The starting design is a 74-residue helical minibinder directed at a 3'-5' exonuclease from Nocardiaceae. All structures and outcomes are computed rather than measured, with changes in binding reflecting how a prediction model rates each variant's interface.

Target sequence, possibly one domain of the enzyme: MSLQMLSPREWATAMLADGTACILDVETSGLTGSILEIAVIDAATGAVLLDTLVDCRPVQIEPGAHAVHGIAAADLDGAPRWPEVFAQLAAVTSGRQVLAYNAPFDHGRVLADCHRAGIDPGDLGETSRWQCVMARRCDALGLGADGRVRLGGGHRALADVRATRALVQLLAAGLPDTAGLAALDDRHDRASRENRMDTICTGEDRGRK

Starting binder sequence: MNLEKYLKNYSEEEVKEALEQLYKYMQEDGYIADSEEEVEKMAKEAAKRYGIEEDSSEFKLLKEIFLEVYEEEK

Modelled complex:
């Protein structure tokens, strides 16, 4: 049975099986920029598999991205560059489904940085390796195919993968997603007050944040 | 969908089972309670982690269920 045929609860239960999945989050220099932080945890155990800054210079950090994650260029001093980080990413994700809250974003940033560095992304380039947690959350909330729900406020990568894992556990348990409903109500109230989810780097606007 | 309508899709038994499963997740992640005081701390951590407001009826139920599971297991 394909993973897309599973209910959100069944899907989340499968993803939490030992050795099946990891959860990934990136912070970037901008929505179309380079990765400057990446975290990966084991989905079943929460064990940290990768947690590193990435020196994306000379790509500039956009002010909107900095406002979200708080990472400045000077913080990247001594951080590894993308080729070394990608080798670690490929190793720790091997044999696993890769979950991200808004997987098209994270997948796209990985591919873009591989392209910039002239490295072959291998099977991490395959869409079939990636699973979008927000899509499953929206399905559980009864939202349409284009539904979006924010994960939470501005964050760093490790905190966001932990929040994503908690959401997968909530889906697997079959617990009502009252935080998701509250986030939808807040979005409606802000839109009524002319506050809206706009393009913000690394995420609040992407429904991840 | 308003909160009341959404919650009508869940039976009390389904919610109880889900909350029991959250207790197990907390244990698997290393939160082991050896007293009722520690069960309450565990429930507060679970509420924070899973987005349950501490002033909600869901949190009151979470504490009750966590205490029941603790008592059954000790």
């Amino acid at each position: 049975m394909s993973l897309q045929m599973l209910s959100p609860r069944e899907w989340a239960t499968a993803m939490l099986a030992d050795g099946t999945a990891c959860i990934l989050d990136v912070e970037t220099s901008g929505l179309t920029g380079s990765i400057l932080e990446i975290a990966v945890i084991d989905a079943a155990t929460g064990a940290v598999l990768l947690d590193t800054l990435v020196d994306c210079r000379p790509v500039q950090i956009e002010p909107g991205a900095h406002a979200v994650h708080g990472i400045a260029a000077a913080d990247l001093d001594g951080a590894p560059r993308w080729p070394e980080v990608f080798a670690q990413l490929a190793a720790v994700t091997s044999g696993r489904q890769v979950l991200a809250y808004n997987a098209p974003f994270d997948h796209g940033r990985v591919l873009a940085d591989c392209h910039r560095a002239g490295i072959d992304p291998g099977d991490l380039g395959e869409t079939s390796r990636w699973q979008c947690v927000m899509a499953r959350r929206c399905d559980a909330l009864g939202l349409g195919a284009d539904g979006r729900v924010r994960l939470g406020g501005g964050h760093r990568a490790l905190a966001d993968v932990r929040a994503t894992r908690a959401l997968v556990q909530l889906l697997a348990a079959g617990l009502p997603d009252t935080a998701g409903l509250a986030a939808l109500d807040d979005r409606h109230d802000r839109a009524s007050r002319e506050n809206r989810m706009d393009t913000i780097c690394t995420g609040e606007d992407r429904g991840r944040k | 969908m308003n909160l009341e309508k959404y919650l009508k899709n869940y039976s009390e038994e389904e919610v109880k089972e889900a909350l029991e499963q959250l207790y197990k997740y907390m244990q698997e992640d290393g939160y082991i309670a050896d007293s009722e005081e520690e069960v309450e701390k565990m429930a507060k951590e679970a509420a924070k982690r899973y987005g349950i407001e501490e002033d909600s009826s869901e949190f009151k139920l979470l504490k009750e269920i966590f205490l029941e599971v603790y008592e059954e297991e000790k």

The binder gathers around the target's Leu175–Pro176 loop, touching it with Tyr6, Leu7, Tyr10, Val15, Ala18 and Leu19. On the adjoining target helix, Gln169 meets binder Tyr25 and Tyr50, and Arg165 forms a salt bridge with binder Asp29. Each trial alters the best design so far and is compared with it.

## Trial 1: A18V+Y25R

Both substitutions lie in binder helix 2, where Ala18 rests against target Ala173 and Leu175, and Tyr25 against target Gln169. The pair is strongly disfavored by the calculation. No reliable binding pose emerges. Valine may crowd a close fit, or arginine may be repelled by target Arg165, but their effects cannot be separated.

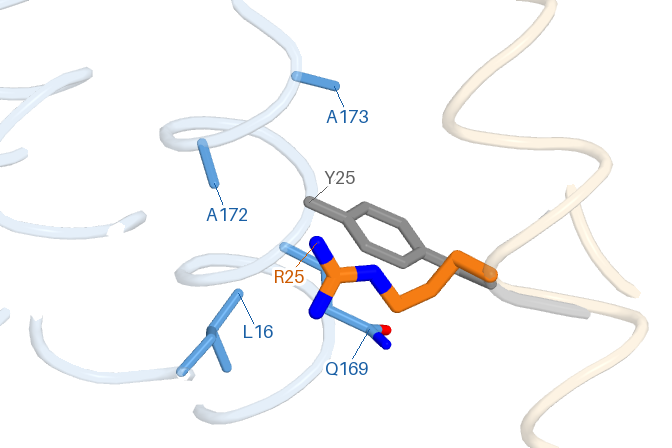
Y25R near target Gln169, Ala172 and Ala173, with the old side chain gray, the new one orange and target residues blue. The close-ups each come from a single predicted structure, whose polar contacts are dashed; some don't hold up in repeat predictions, and the text doesn't count them.

## Trial 2: E12K+E28I

Two helix 2 glutamates, neither in steady contact with the target, become lysine and isoleucine. The variant underperforms badly in silico and cannot be placed with confidence. The contacts offer no explanation.

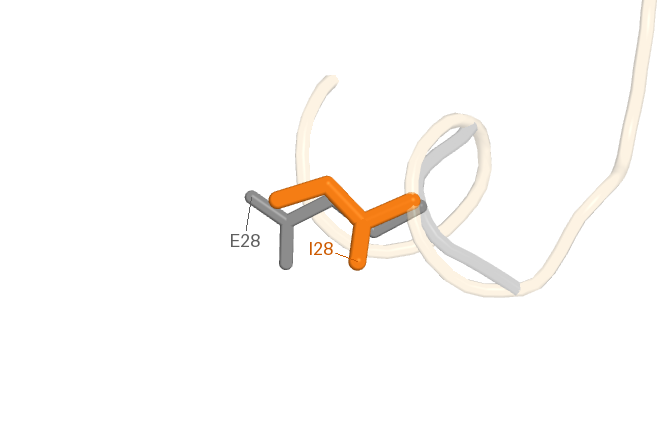
E28I, with no target residue close enough to be drawn.

## Trial 3: E58L

Leucine replaces Glu58 in binder helix 4, which only grazes target Thr178. The calculation strongly favors this substitution, and it is carried forward. Leu58 also makes only marginal contact with that threonine, but binder Tyr10 now reaches target Leu175, and binder Arg49 meets target Ala166. Removing a charge or stabilizing the helix may help the binder settle, though the local contacts do not account for the gain.

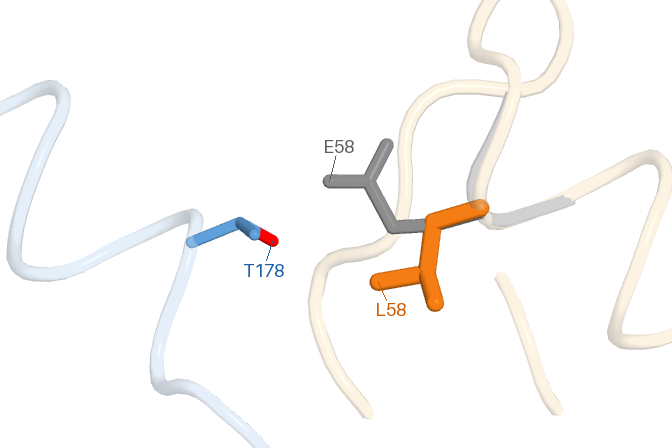
E58L beside target Thr178.

## Trial 4: G51V

Binder Gly51, a loop residue whose backbone hydrogen-bonds to target Thr178, becomes valine. In silico, the variant falls far behind the best design so far. Its pose is uncertain. Glycine permits backbone angles that branched valine resists, so the loop may need it to present that bond.

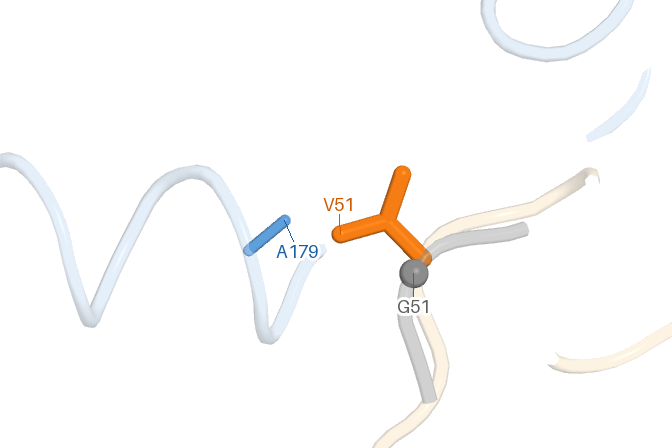
G51V near target Ala179.

## Trial 5: L22V

Leu22 in binder helix 2, lightly touching target Ala173 and Leu175, is shortened to valine. The calculation is essentially indifferent, and leucine stays. Val22 brushes only target Leu175, and the pose shifts. Among other changes, binder Tyr25 gains a hydrogen bond to the backbone of target Gln169 while binder Val15 leaves target Pro176, so gains and losses may cancel.

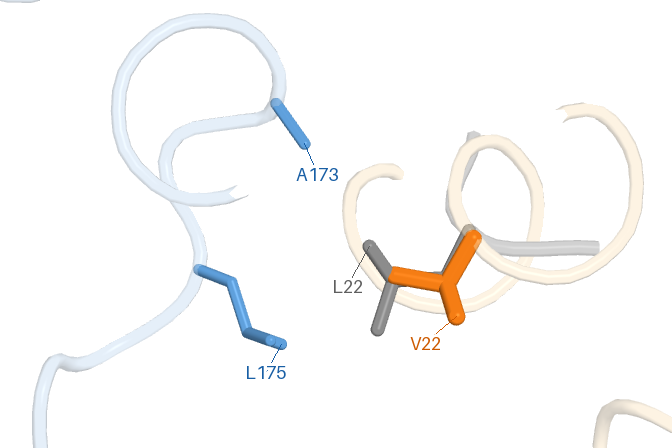
L22V beside target Ala173 and Leu175.

## Trial 6: L22F

The same leucine, at the edge of contact with target Ala173 and Leu175, becomes phenylalanine. This variant underperforms by a wide margin in silico. The ring packs against both residues, but the binder moves, and its Tyr6, Tyr10 and Val15 lose target Leu141, Leu175 and Pro176, respectively. Since valine is tolerated, the added bulk probably levers neighboring contacts apart.

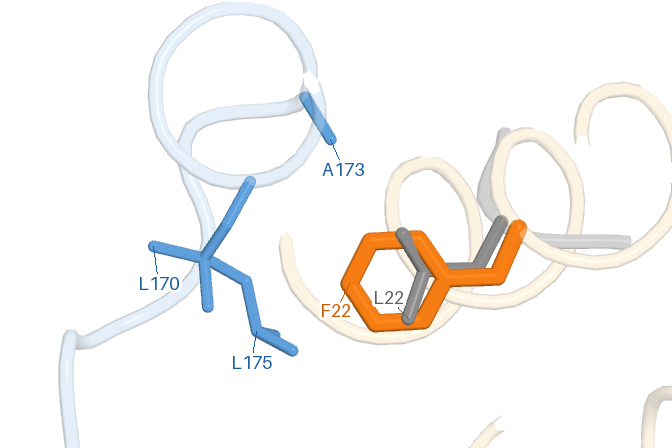
L22F with target Leu170, Ala173 and Leu175.

## Trial 7: R49W

Tryptophan replaces Arg49 in binder helix 3, which touches target Ala166 and sits near the like charge of target Arg165. The substitution is heavily disfavored by the calculation, leaving no dependable pose. Any relief of repulsion seems outweighed, perhaps because a rigid ring cannot fit where a flexible chain does.

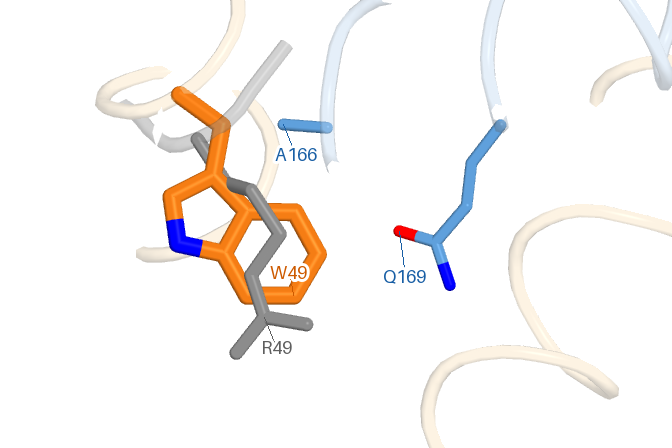
R49W near target Ala166 and Gln169.

## Trial 8: Y10T+D29L

Binder loop residue Tyr10, lying against target Leu175 and Pro176, becomes threonine, while Asp29 in helix 2, paired with target Arg165, becomes leucine. Together they greatly underperform in silico. The binder has no well-defined placement. Losing the aromatic packing, the salt bridge or both could be responsible.

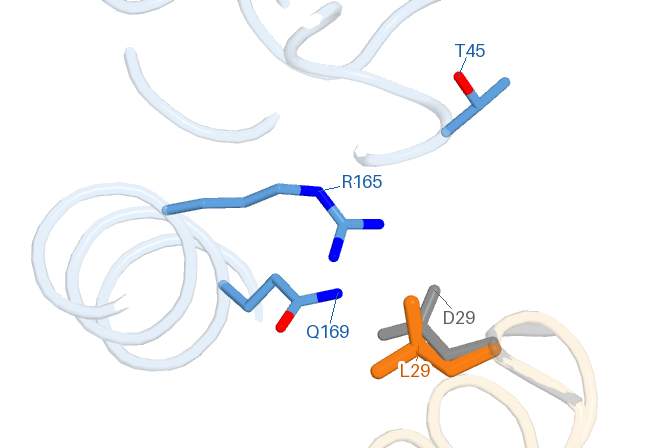
D29L near target Thr45, Arg165 and Gln169.

## Trial 9: Y25W

Binder Tyr25, which leans on target Gln169, is enlarged to tryptophan. The calculation disfavors the change. Trp25 keeps that contact and adds target Ala173, but the pose shifts, separating binder Gln21 from that alanine and binder Tyr6 from target Leu141. The larger ring appears to gain its contact at the expense of others.

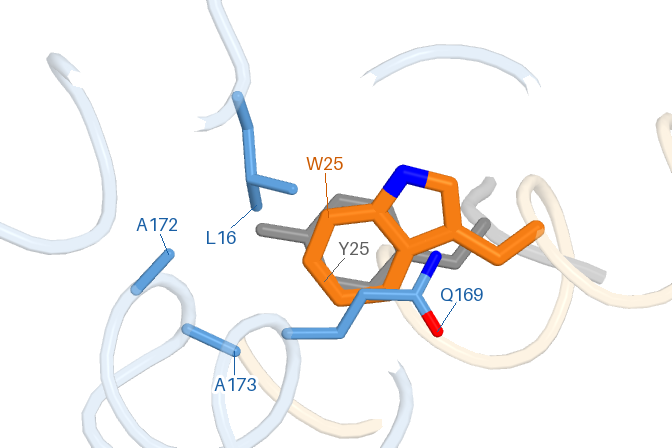
Y25W with target Gln169, Ala172 and Ala173.

## Trial 10: L3F+Y6F

Two residues in binder helix 1 become phenylalanine. Leu3 touches target Leu181, while Tyr6 sits among target Ala140, Leu141, Pro176 and Leu181 and hydrogen-bonds to the backbone of Asp177. The pair is sharply disfavored by the calculation. In a shifted pose, Phe3 has no steady partner and Phe6 retains only target Pro176. The tyrosine hydroxyl may anchor this helix, although bulk at position 3 could also dislodge it.

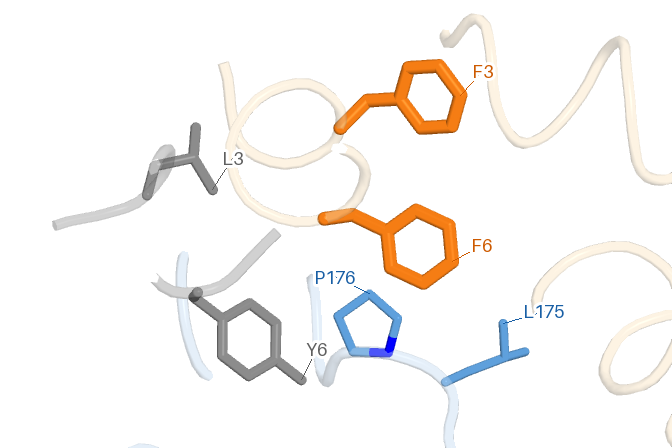
L3F+Y6F with target Leu175 and Pro176.

## Trial 11: E12K+E20K

Lysines replace Glu12 and Glu20 in binder helix 2, neither of which has a steady target contact. The variant outperforms the best design so far in silico, and both substitutions are kept alongside E58L. Lys12 lies along target Cys201 and Thr202 and hydrogen-bonds to the latter's backbone, while Lys20 finds no lasting partner. Binder Leu3 also gains target Leu184, and binder Leu7 gains target Leu181 and Arg193.

The contacts point to Lys12, but a contribution from Lys20 or overall charge cannot be excluded. The result also casts suspicion on E28I in trial 2, although that variant lacks Leu58.

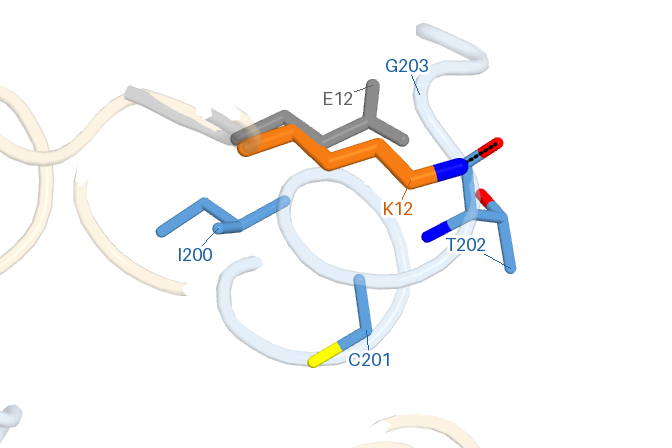
E12K with target Ile200, Cys201, Thr202 and Gly203.

## Trial 12: Y10W

Binder Tyr10, covering target Leu175 and Pro176, becomes tryptophan. The two designs perform about equally in silico, so tyrosine remains. Trp10 holds both contacts and adds target Gly174, suggesting that this loop position has room for a larger ring but little need of one.

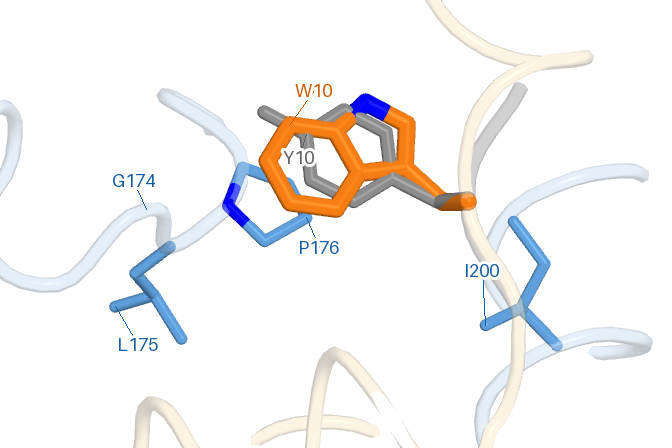
Y10W with target Gly174, Leu175 and Pro176.

## Trial 13: A18G

Glycine removes the methyl group that binder Ala18 sets against target Ala173 and Leu175. The calculation shows no clear preference, and alanine is retained. Gly18 only skims those residues. Binder Val15 gains target Leu175, and binder Leu7 and Tyr10 gain target Ile200, while helix 1 loses some other contacts. This repacking may compensate for the missing methyl.

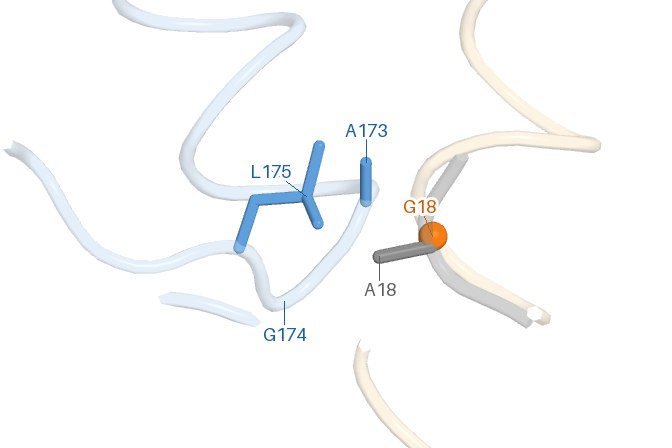
A18G beside target Ala173, Gly174 and Leu175.

## Trial 14: V15Y+Y25Q

In binder helix 2, Val15 becomes tyrosine and Tyr25 becomes glutamine, altering the residues that meet target Pro176 and Gln169, respectively. The combination underperforms severely in silico, with no trustworthy pose. Tyrosine may be too large beside the proline, or glutamine too polar to preserve the packing at position 25.

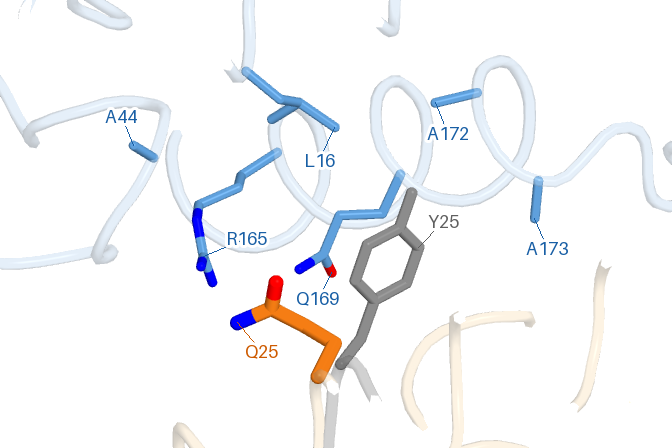
Y25Q near target Arg165, Gln169, Ala172 and Ala173.

## Trial 15: L7S+Y10I

Serine replaces Leu7 in binder helix 1, now nestled among target Leu181, Arg193, Arg196 and Met197, and isoleucine replaces Tyr10 over target Leu175 and Pro176. This pair is disfavored by the calculation. Ser7 makes no steady contact, Ile10 keeps only the proline, and binder Leu3 leaves target Leu181 and Leu184 as the pose shifts. Reduced nonpolar surface at either position is a plausible cause.

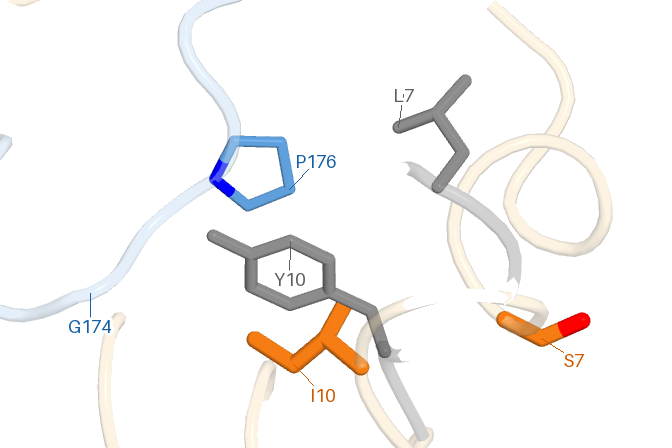
L7S+Y10I with target Gly174 and Pro176.

## Trial 16: Y25M

Methionine takes the place of binder Tyr25 against target Gln169. The computed outcome is about level, and the substitution is not adopted. Met25 touches target Gln169, Ala172 and Ala173, and binder Asp29 gains a hydrogen bond to that glutamine. A flexible nonpolar chain apparently serves as well as the ring.

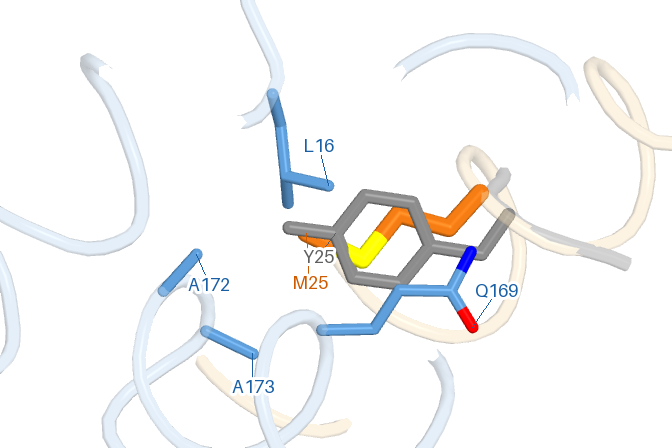
Y25M with target Gln169, Ala172 and Ala173.

## Trial 17: D29E

Binder Asp29, the salt-bridge partner of target Arg165, is lengthened to glutamate. The change is neutral in silico, so aspartate stays. Glu29 preserves the bridge, which suggests that the pairing tolerates either side-chain length.

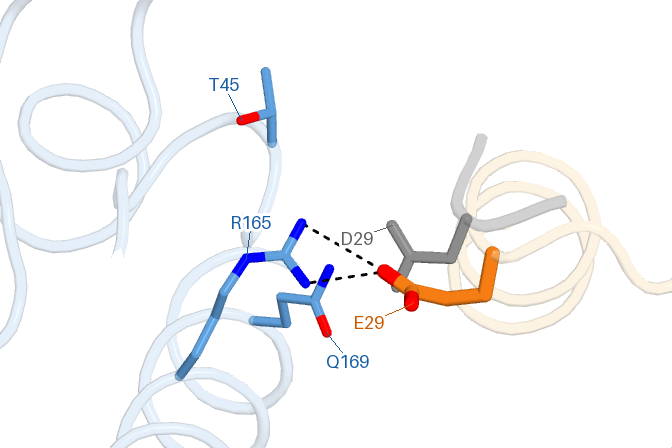
D29E with target Thr45, Arg165 and Gln169.

## Trial 18: V15R

Arginine replaces binder Val15, which sits against target Pro176. The calculation strongly disfavors it. Arg15 holds no steady contact, binder Leu3 loses target Leu181 and Leu184, and binder Tyr6 loses target Ala140, despite some new contacts elsewhere. A long, charged chain probably fits poorly where compact valine meets the proline ring.

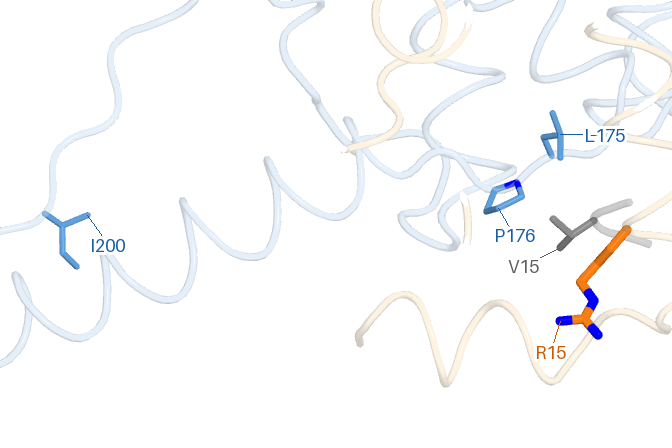
V15R with target Leu175, Pro176 and Ile200.

## The top-ranked design

The best design overall carries E12K+E20K+E58L and far outperforms the starting design in silico.

Its sequence is: MNLEKYLKNYSKEEVKEALKQLYKYMQEDGYIADSEEEVEKMAKEAAKRYGIEEDSSLFKLLKEIFLEVYEEEK

The interface is confidently predicted. Alongside the contacts around target Pro176, binder Lys12, Ser57, Leu58 and Leu61 converge on target Cys201. Leu58 now also meets target Met197, and Ser57 hydrogen-bonds to target Asp198.

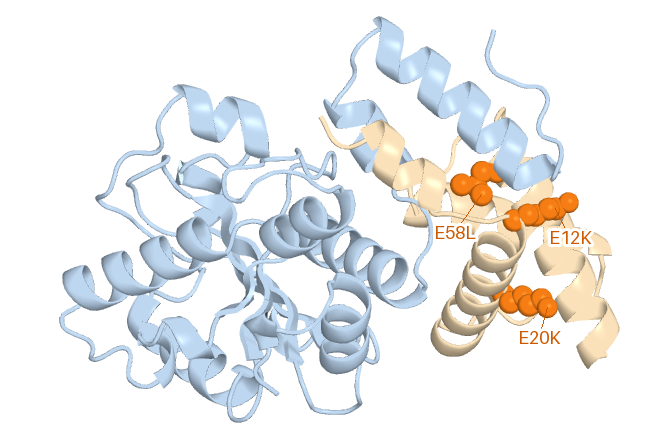
The whole final complex, with the target pale blue, the binder pale orange and the E12K+E20K+E58L side chains as orange spheres.

## What this target wants from a binder

The predictions favor close, mostly nonpolar packing around target Leu175 and Pro176. On the binder, this means compact valine at 15, an aromatic ring at 10 and a small residue at 18. Binder Tyr6, with its hydrogen bond, and Leu3 and Leu7 extend the patch toward target Leu181, although the evidence for them comes from paired substitutions.

Along the target helix bearing Arg165 and Gln169, the calculation accepts leucine or valine at binder position 22, tyrosine or methionine at 25, and either acidic residue at 29. Binder Tyr50 also packs here but is untested. Near target Cys201, the favored design has leucine at 58 and lysine at 12, the latter introduced together with lysine at 20.

The substitutions to avoid, by these predictions, are phenylalanine at 22, tryptophan at 25 or 49, arginine at 15 and valine in place of the loop glycine at 51. A larger side chain can add local contacts yet weaken predicted binding, apparently by displacing the rest of the interface.